# Mutating a minibinder against CheD

A phenylalanine on a target loop sits at the heart of this site, between the binder's first helix and first strand. The target is the probable chemoreceptor glutamine deamidase CheD from Bacillota, and the binder has 90 residues. Every structure and binding effect here comes from a prediction model, so treat them as plausible guesses rather than measurements.

Target: MTSIETTVVKVGIADLKIIQFPQLIRTSGLGSCVGTVIYDDKKEIAGLSHVLLPYSQQGKQANTNPYKYADTAISYLYNELLKRGANQSSLKAKLAGGAQMFQLRTGSDLMRIGPRNVESVELALAEFGIPIVSKDVGGNLGRTIEFDPRSKLLAVRKINQEVIMI

Starting binder: SKKELKEKLLMLLLERLQEISYKFAEEQEEDFPPELFVDEDEVKVRDKNGVYDAEDYIKYLEEKGYKELEEELEEFIEDVKKIKKIVEKL

In silico complex, binder last:
């Protein structure tokens, strides 16, 4: 009897990847960054993006890596999923991250980058009509997440806490 | 403007923090890797055992042979001090 071999595909910072069952997909080091999973609710295909900043620069070609920014990364991930056979009407999202990892006494506007990343991801998903099924955002702890395209569950790991499934 | 320069400098620190934090997770190969953060102008590390000043964590990295992480963390600590000082003058 041949068992199905599971591999875990890792997504680095400012990157995104798409997988199918039996692959799992993971990203770590989500401090202020946001990990966004877009998956097909009826097929076993999903993608994960690890975005760093909320918006690409307006009016300039400063964007050599579109995966770095929420506004461009979500668009790219959406289109790639469709190219690989995902159905637009079946797409769902789950997200995690956006913690407050950076506090300077004189830098109060920077303290909001985690929430701003989350807001930008949410706006981008809404523009494509992709509902958010669950999220684990904010706080002050970093996260490692892993998604299973068959179960549709996102494992969220935070230091010294039980793993939660969302 | 001074406000724009301030924001750009602080965003450079934030981007750098996020990059080093990812390397901590990748290179130390733990289920719950140490995480780097900045609190009240101080660079700190949190792991499963507690919270440490980053300067003290450099000794641990040196002992374990994580030379690249050690050098990057040292540089980041200095960048925080330097940029904080510049921003306070703006």
């Amino acid at each position: 009897m041949t068992s199905i071999e599971t591999t875990v595909v890792k997504v680095g910072i400012a990157d995104l990847k798409i997988i199918q069952f039996p692959q799992l997909i993971r990203t770590s080091g989500l401090g202020s960054c946001v990990g966004t999973v877009i998956y097909d609710d009826k097929k076993e295909i999903a993608g994960l993006s690890h975005v760093l900043l909320p918006y690409s620069q307006q009016g300039k070609q400063a964007n050599t890596n579109p995966y770095k920014y929420a506004d461009t990364a979500i668009s790219y991930l959406y289109n790639e999923l469709l190219k690989r056979g995902a159905n637009q009407s079946s797409l769902k999202a789950k997200l995690a991250g956006g913690a407050q990892m950076f506090q300077l006494r004189t830098g109060s506007d920077l303290m909001r980058i985690g929430p701003r990343n989350v807001e930008s991801v949410e706006l981008a998903l809404a523009e494509f009509g992709i509902p958010i099924v669950s999220k684990d955002v904010g706080g002050n702890l970093g996260r490692t997440i892993e998604f299973d395209p068959r179960s549709k569950l996102l494992a969220v790991r935070k230091i010294n806490q039980e793993v939660i499934m969302i | 403007s001074k406000k724009e320069l301030k924001e750009k400098l602080l965003m450079l620190l934030l981007e750098r923090l996020q990059e080093i934090s990812y390397k901590f997770a990748e290179e130390q190969e733990e289920d719950f890797p140490p995480e780097l953060f900045v609190d009240e102008d101080e660079v700190k590390v949190r792991d499963k055992n507690g919270v440490y000043d980053a300067e003290d964590y450099i000794k641990y990295l040196e002992e374990k042979g994580y030379k690249e992480l050690e050098e990057e963390l040292e540089e980041f600590i200095e960048d925080v001090k330097k940029i904080k000082k510049i921003v306070e003058k703006l």

That phenylalanine is the target's F102. Mutations always refer to the binder, and each candidate is compared with the incumbent, the best design so far.

## Candidate 1

With M11->F + D41->T, computed binding goes down. On the first helix, position 11 trades the target's L110 for L53 and I113. In a loop, D41 touches the target's L104 and holds R105 by a salt bridge and a backbone hydrogen bond, whereas threonine makes no lasting contact. Either mutation could be responsible.

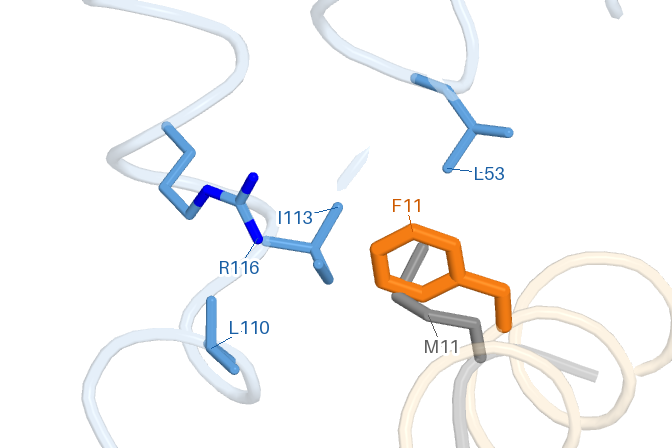
M11->F near the target's L53, L110 and I113, with the old side chain gray, the new one orange and target residues blue. In every panel, a dashed line is a polar contact in that particular model; the text follows the consensus of the predictions, so the two can differ.

## Candidate 2

Q18->I + Y22->N, both on the first helix, weakens predicted binding. Isoleucine keeps the target's C33 and adds I13 and L52, while asparagine keeps I13 but lets go of G12. The binder's L17 also leaves the target's M101. Losing the broad aromatic ring may outweigh the added nonpolar contact.

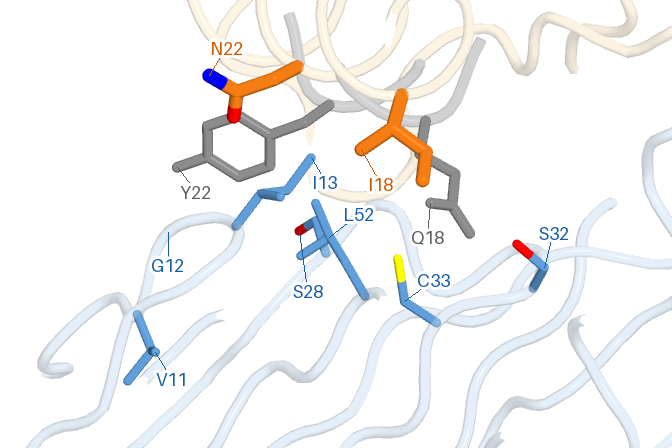
Q18->I + Y22->N beside the target's G12, I13, C33 and L52.

## Candidate 3

F37->Y + D41->E is predicted to be tolerated, and the incumbent stays. On the first strand, either ring rests against the target's M101. Glutamate still touches the target's L104 and hydrogen-bonds to the R105 backbone, but loses the salt bridge, suggesting that this charge pair is dispensable.

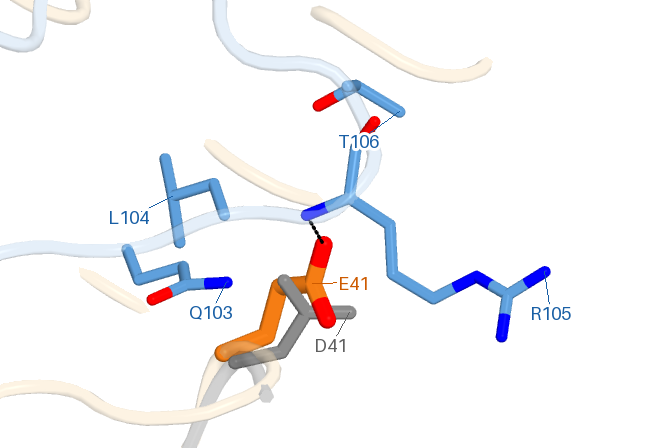
D41->E beside the target's L104 and R105.

## Candidate 4

F32->D + I58->K + K84->I strengthens the modelled interaction and becomes the incumbent. The loop residue F32 lies against the target's R157, K158 and I159. Aspartate keeps I159, forms a salt bridge with R157 and hydrogen-bonds to the N160 backbone, a sensible match for a basic patch.

On the third helix, K84->I removes a positive charge near the target's R105 and adds contact with L104. Position 58 stays off the interface. Better charge matching is a plausible explanation, though no single mutation can take the credit.

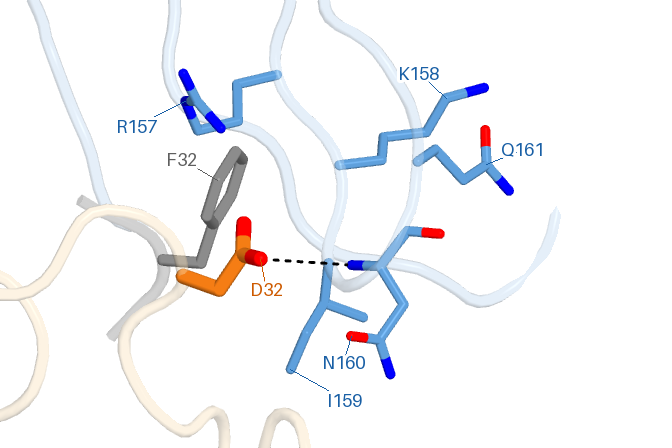
F32->D with the target's R157, K158, I159 and N160.

## Candidate 5

Q18->L + R46->N makes predicted binding much weaker. Leucine stays near the target's C33 and L52 and swaps S32 for I13, but cannot make glutamine's hydrogen bond to the C33 backbone. On the second strand, R46 bonds to the target's N140 backbone and lies along L141 and I159, while the shorter asparagine only grazes that surface. Both lost hydrogen bonds may matter.

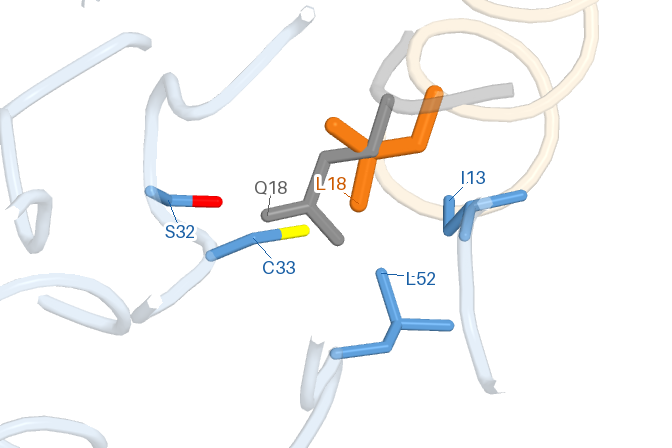
Q18->L among the target's I13, S32, C33 and L52.

## Candidate 6

S21->N + D39->E leaves computed binding about level, so neither is kept. Position 21, on the first helix, skims the target's G29 before and after, with asparagine also brushing M101. Either acid at strand position 39 hardly reaches the target's Q103. Such marginal contacts presumably leave little to gain or lose.

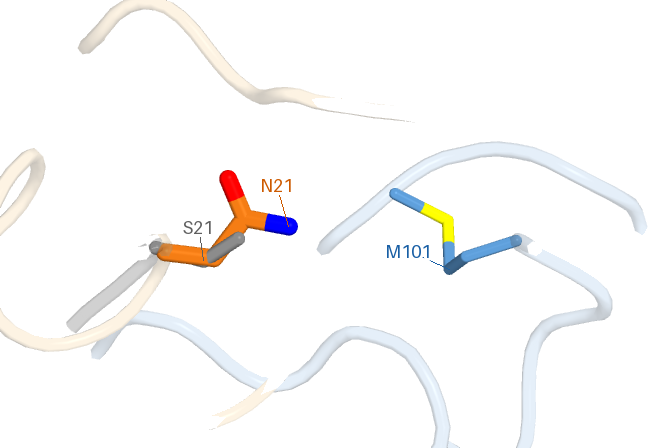
S21->N near the target's M101.

## Candidate 7

M11->L + E15->D is expected to hurt. Leucine preserves methionine's contacts in the incumbent, the target's L53 and I113. One helical turn along, aspartate retains the salt bridge to the target's K68 but loses L53. The shorter acid, which also suits helices less well, is the likelier culprit.

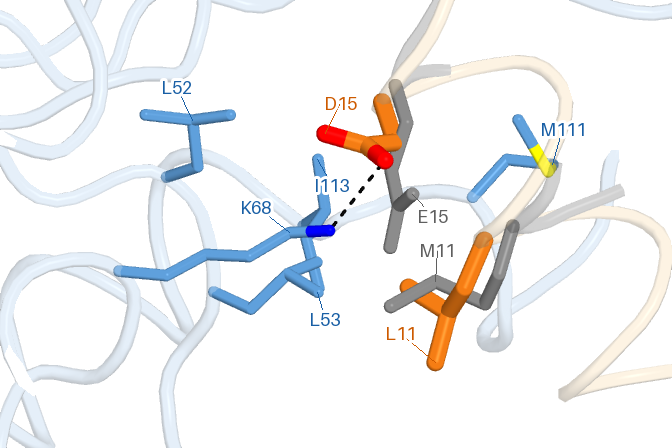
M11->L + E15->D with the target's L53, K68 and I113.

## Candidate 8

For L10->K + E35->K, computed binding drops sharply. The model cannot place this binder reliably, so only the old contacts offer clues. L10, on the first helix, nestles against the target's L104 and L110, while strand residue E35 touches M101 and bonds to the G142 backbone. Charging a greasy contact and reversing an acid could each be disruptive.

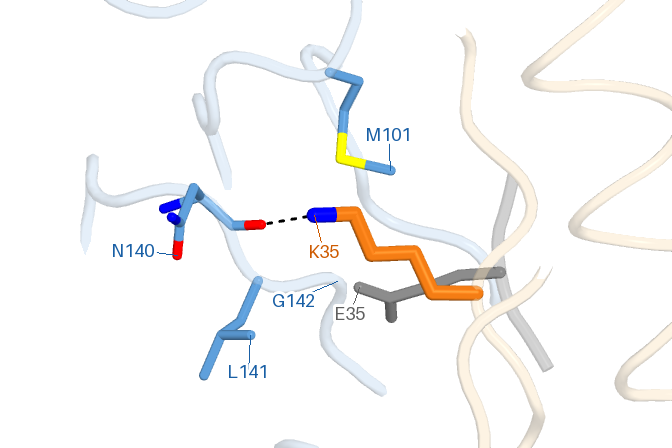
E35->K near the target's M101 and G142.

## Candidate 9

The modelled interaction gets weaker with L10->V + D31->Q + V38->A. Valine touches the target's M111 instead of L104 and L110, and loop position 31 moves closer to R157. On the strand, alanine keeps V38's contact with the target's F102 and its main-chain hydrogen bonds to M101 and Q103. Smaller nonpolar side chains may fill the interface less well, but neighboring contacts shift too.

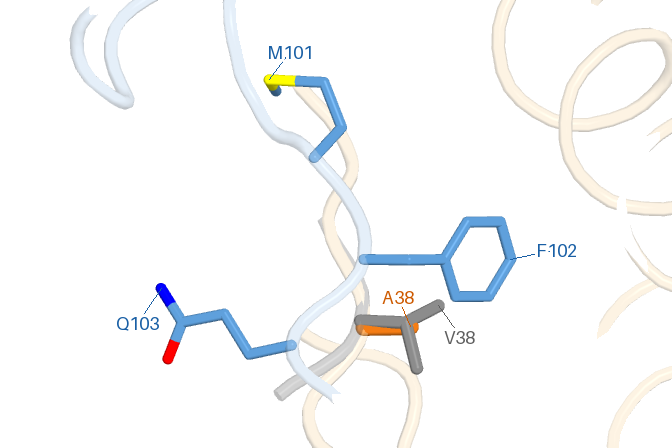
V38->A against the target's M101, F102 and Q103.

## Candidate 10

M11->K + L36->N + E40->R is predicted to be severely damaging. No trustworthy bound arrangement emerges. In the incumbent, M11 contacts the target's L53 and I113, strand residue L36 brushes M101, and loop residue E40 bonds through its backbone to Q103 and R105. Lysine on a hydrophobic patch and arginine beside another arginine are both reasonable suspects.

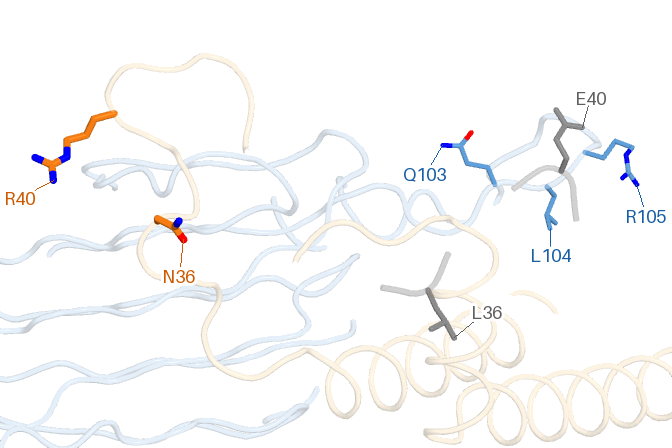
E40->R + L36->N, laid onto the earlier design's pose, beside the target's Q103, L104 and R105.

## Candidate 11

L14->V + D41->T makes little difference to predicted binding, and the incumbent stands. On the first helix, valine keeps the target's F102 and I113 and adds M111. Threonine again gives up the hold on the target's R105, although the binder's E40 gains a bond to that residue's backbone. This points toward M11->F as the problem in candidate 1, though the surrounding design differs.

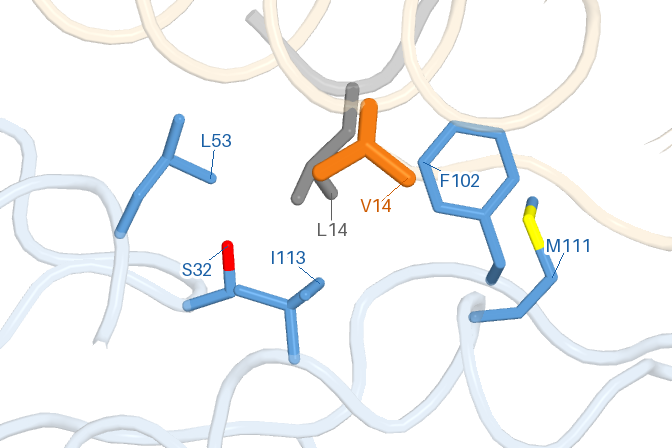
L14->V among the target's F102, M111 and I113.

## Candidate 12

With E19->Y + S21->G, computed binding goes up, and both mutations carry forward. On the first helix, E19 hardly reaches the target's I13, whereas tyrosine lies against both I13 and L52. Glycine, like serine, only skims the target's G29. The ring covering nonpolar surface is the natural explanation, although it is not tested alone.

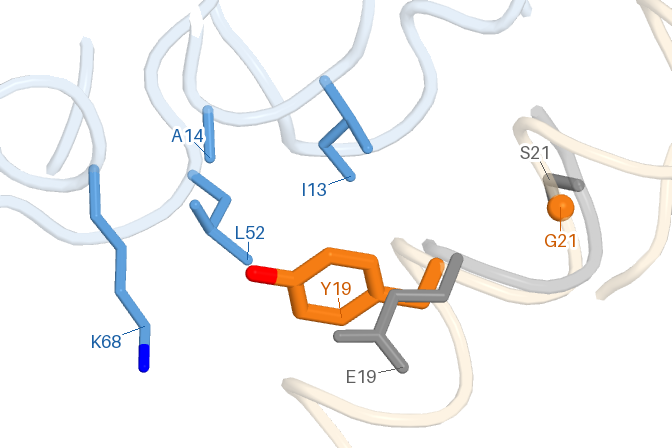
E19->Y + S21->G, with the target's I13 and L52 shown.

## Candidate 13

P34->A + F76->Y is predicted to be advantageous, giving a new incumbent. Loop position 34 has no stable target contact either way, and on the third helix, tyrosine merely brushes the target's F102, which phenylalanine misses.

Elsewhere, the binder's L10, E15 and Q18 gain the target's L110, L53 and F102 respectively, while other contacts disappear. The binder may settle differently, but the direct contacts do not explain the gain.

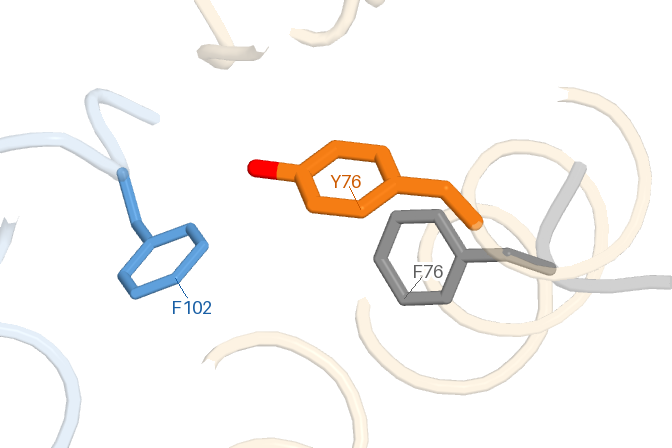
F76->Y near the target's F102.

## Candidate 14

Predicted binding is far weaker with E15->T + L17->M + D47->E. The model finds no convincing placement. In the incumbent, E15 engages the target's L53 and K68, helix residue L17 touches F102, and D47 on the second strand grazes I159 and N160. Threonine cannot form E15's salt bridge, a plausible but unproven cause.

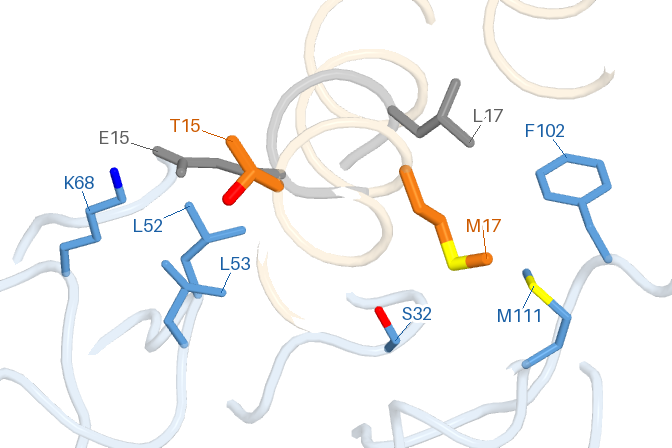
E15->T + L17->M with the target's L53, K68 and F102.

## Candidate 15

L17->A + V38->I leaves the modelled interaction essentially unchanged and is not adopted. Both positions still touch the target's F102, and isoleucine preserves the main-chain pairing with M101 and Q103. There seems to be some freedom in size here, perhaps because one side chain grows as the other shrinks.

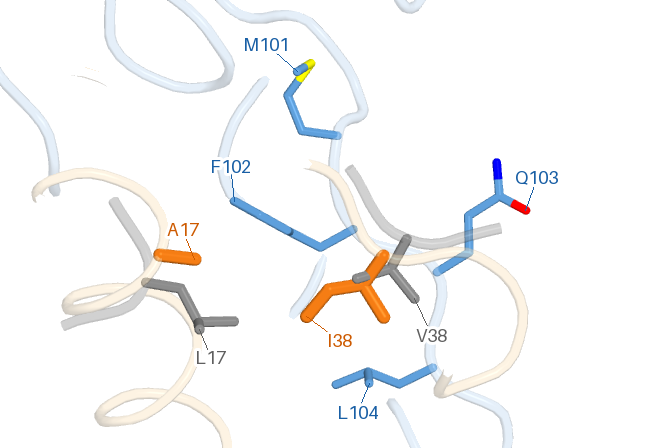
V38->I + L17->A around the target's M101, F102 and Q103.

## Candidate 16

E35->P + E40->D lowers computed binding. Aspartate keeps the backbone bonds to the target's Q103 and R105 and even adds a salt bridge with R105. Proline, however, loses the hydrogen bond to the target's G142 and fits poorly in many strands, so it probably costs more than the new charge pair returns.

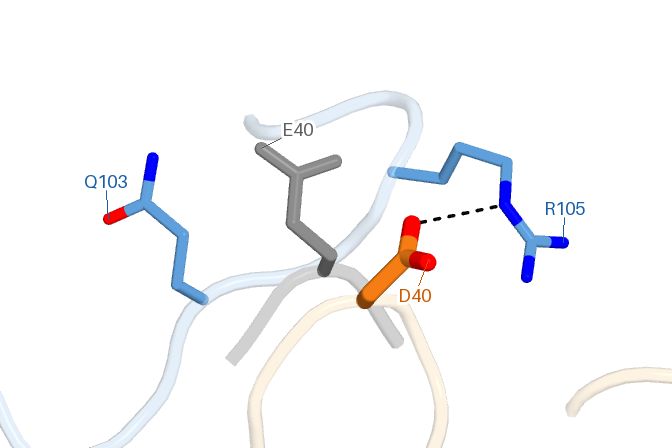
E40->D beside the target's Q103 and R105.

## Candidate 17

D32->F + Y76->F, which restores two starting residues, is expected to hurt. F32 gives up aspartate's R157 salt bridge and I159 contact, lying against the target's G142 and R143 instead. F76 loses the light touch on the target's F102. This fits a preference for an acid at 32, but the two reversions cannot be separated.

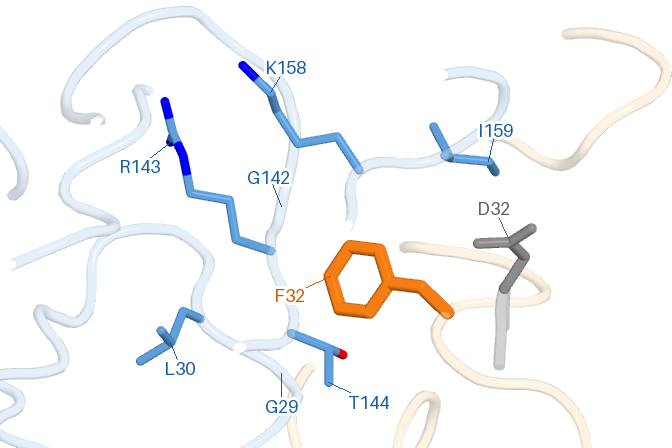
D32->F with the target's G142, R143 and I159.

## The final design

Candidate 13 is the overall best, with a confidently modelled interface and much stronger predicted binding than the start. It carries E19->Y + S21->G + F32->D + P34->A + I58->K + F76->Y + K84->I.

Final binder: SKKELKEKLLMLLLERLQYIGYKFAEEQEEDDPAELFVDEDEVKVRDKNGVYDAEDYKKYLEEKGYKELEEELEEYIEDVKKIIKIVEKL

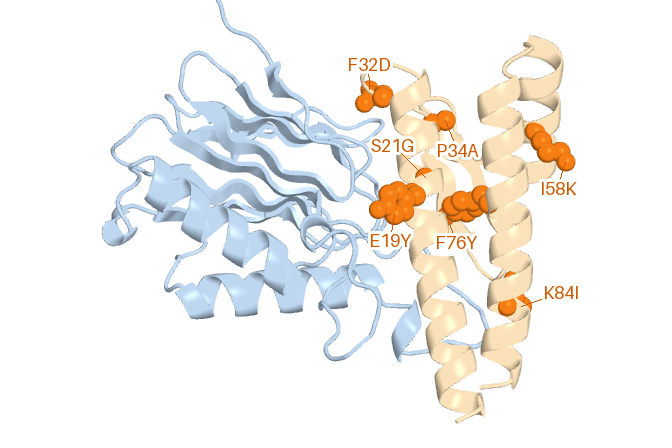
The final complex, with the target pale blue, the binder pale orange and side chains that differ from the start as orange spheres.

## What this target wants from a binder

The predictions favor a first helix with nonpolar side chains at 10, 11, 14 and 17, covering the target's F102, L110 and M111. Further along, they favor glutamate at 15 for the target's L53 and K68, glutamine at 18 for hydrogen bonding near C33 and L52, and tyrosines at 19 and 22 around I13.

Beyond the helix, the models favor main-chain pairing from binder positions 38 and 40 to the target's M101 and Q103, with a nonpolar side chain at 38. They also favor aspartate at 32 facing the target's R157, glutamate at 35 bonding to G142, and arginine at 46 reaching N140. Binder positions 21, 39 and 41 appear more forgiving.

The predictions argue against lysine at binder positions 10 or 11, positive charge near the target's R105, lysine or proline at 35, and shorter side chains at 15, 22 or 46. Every candidate combines mutations, so these single-position preferences remain inferences.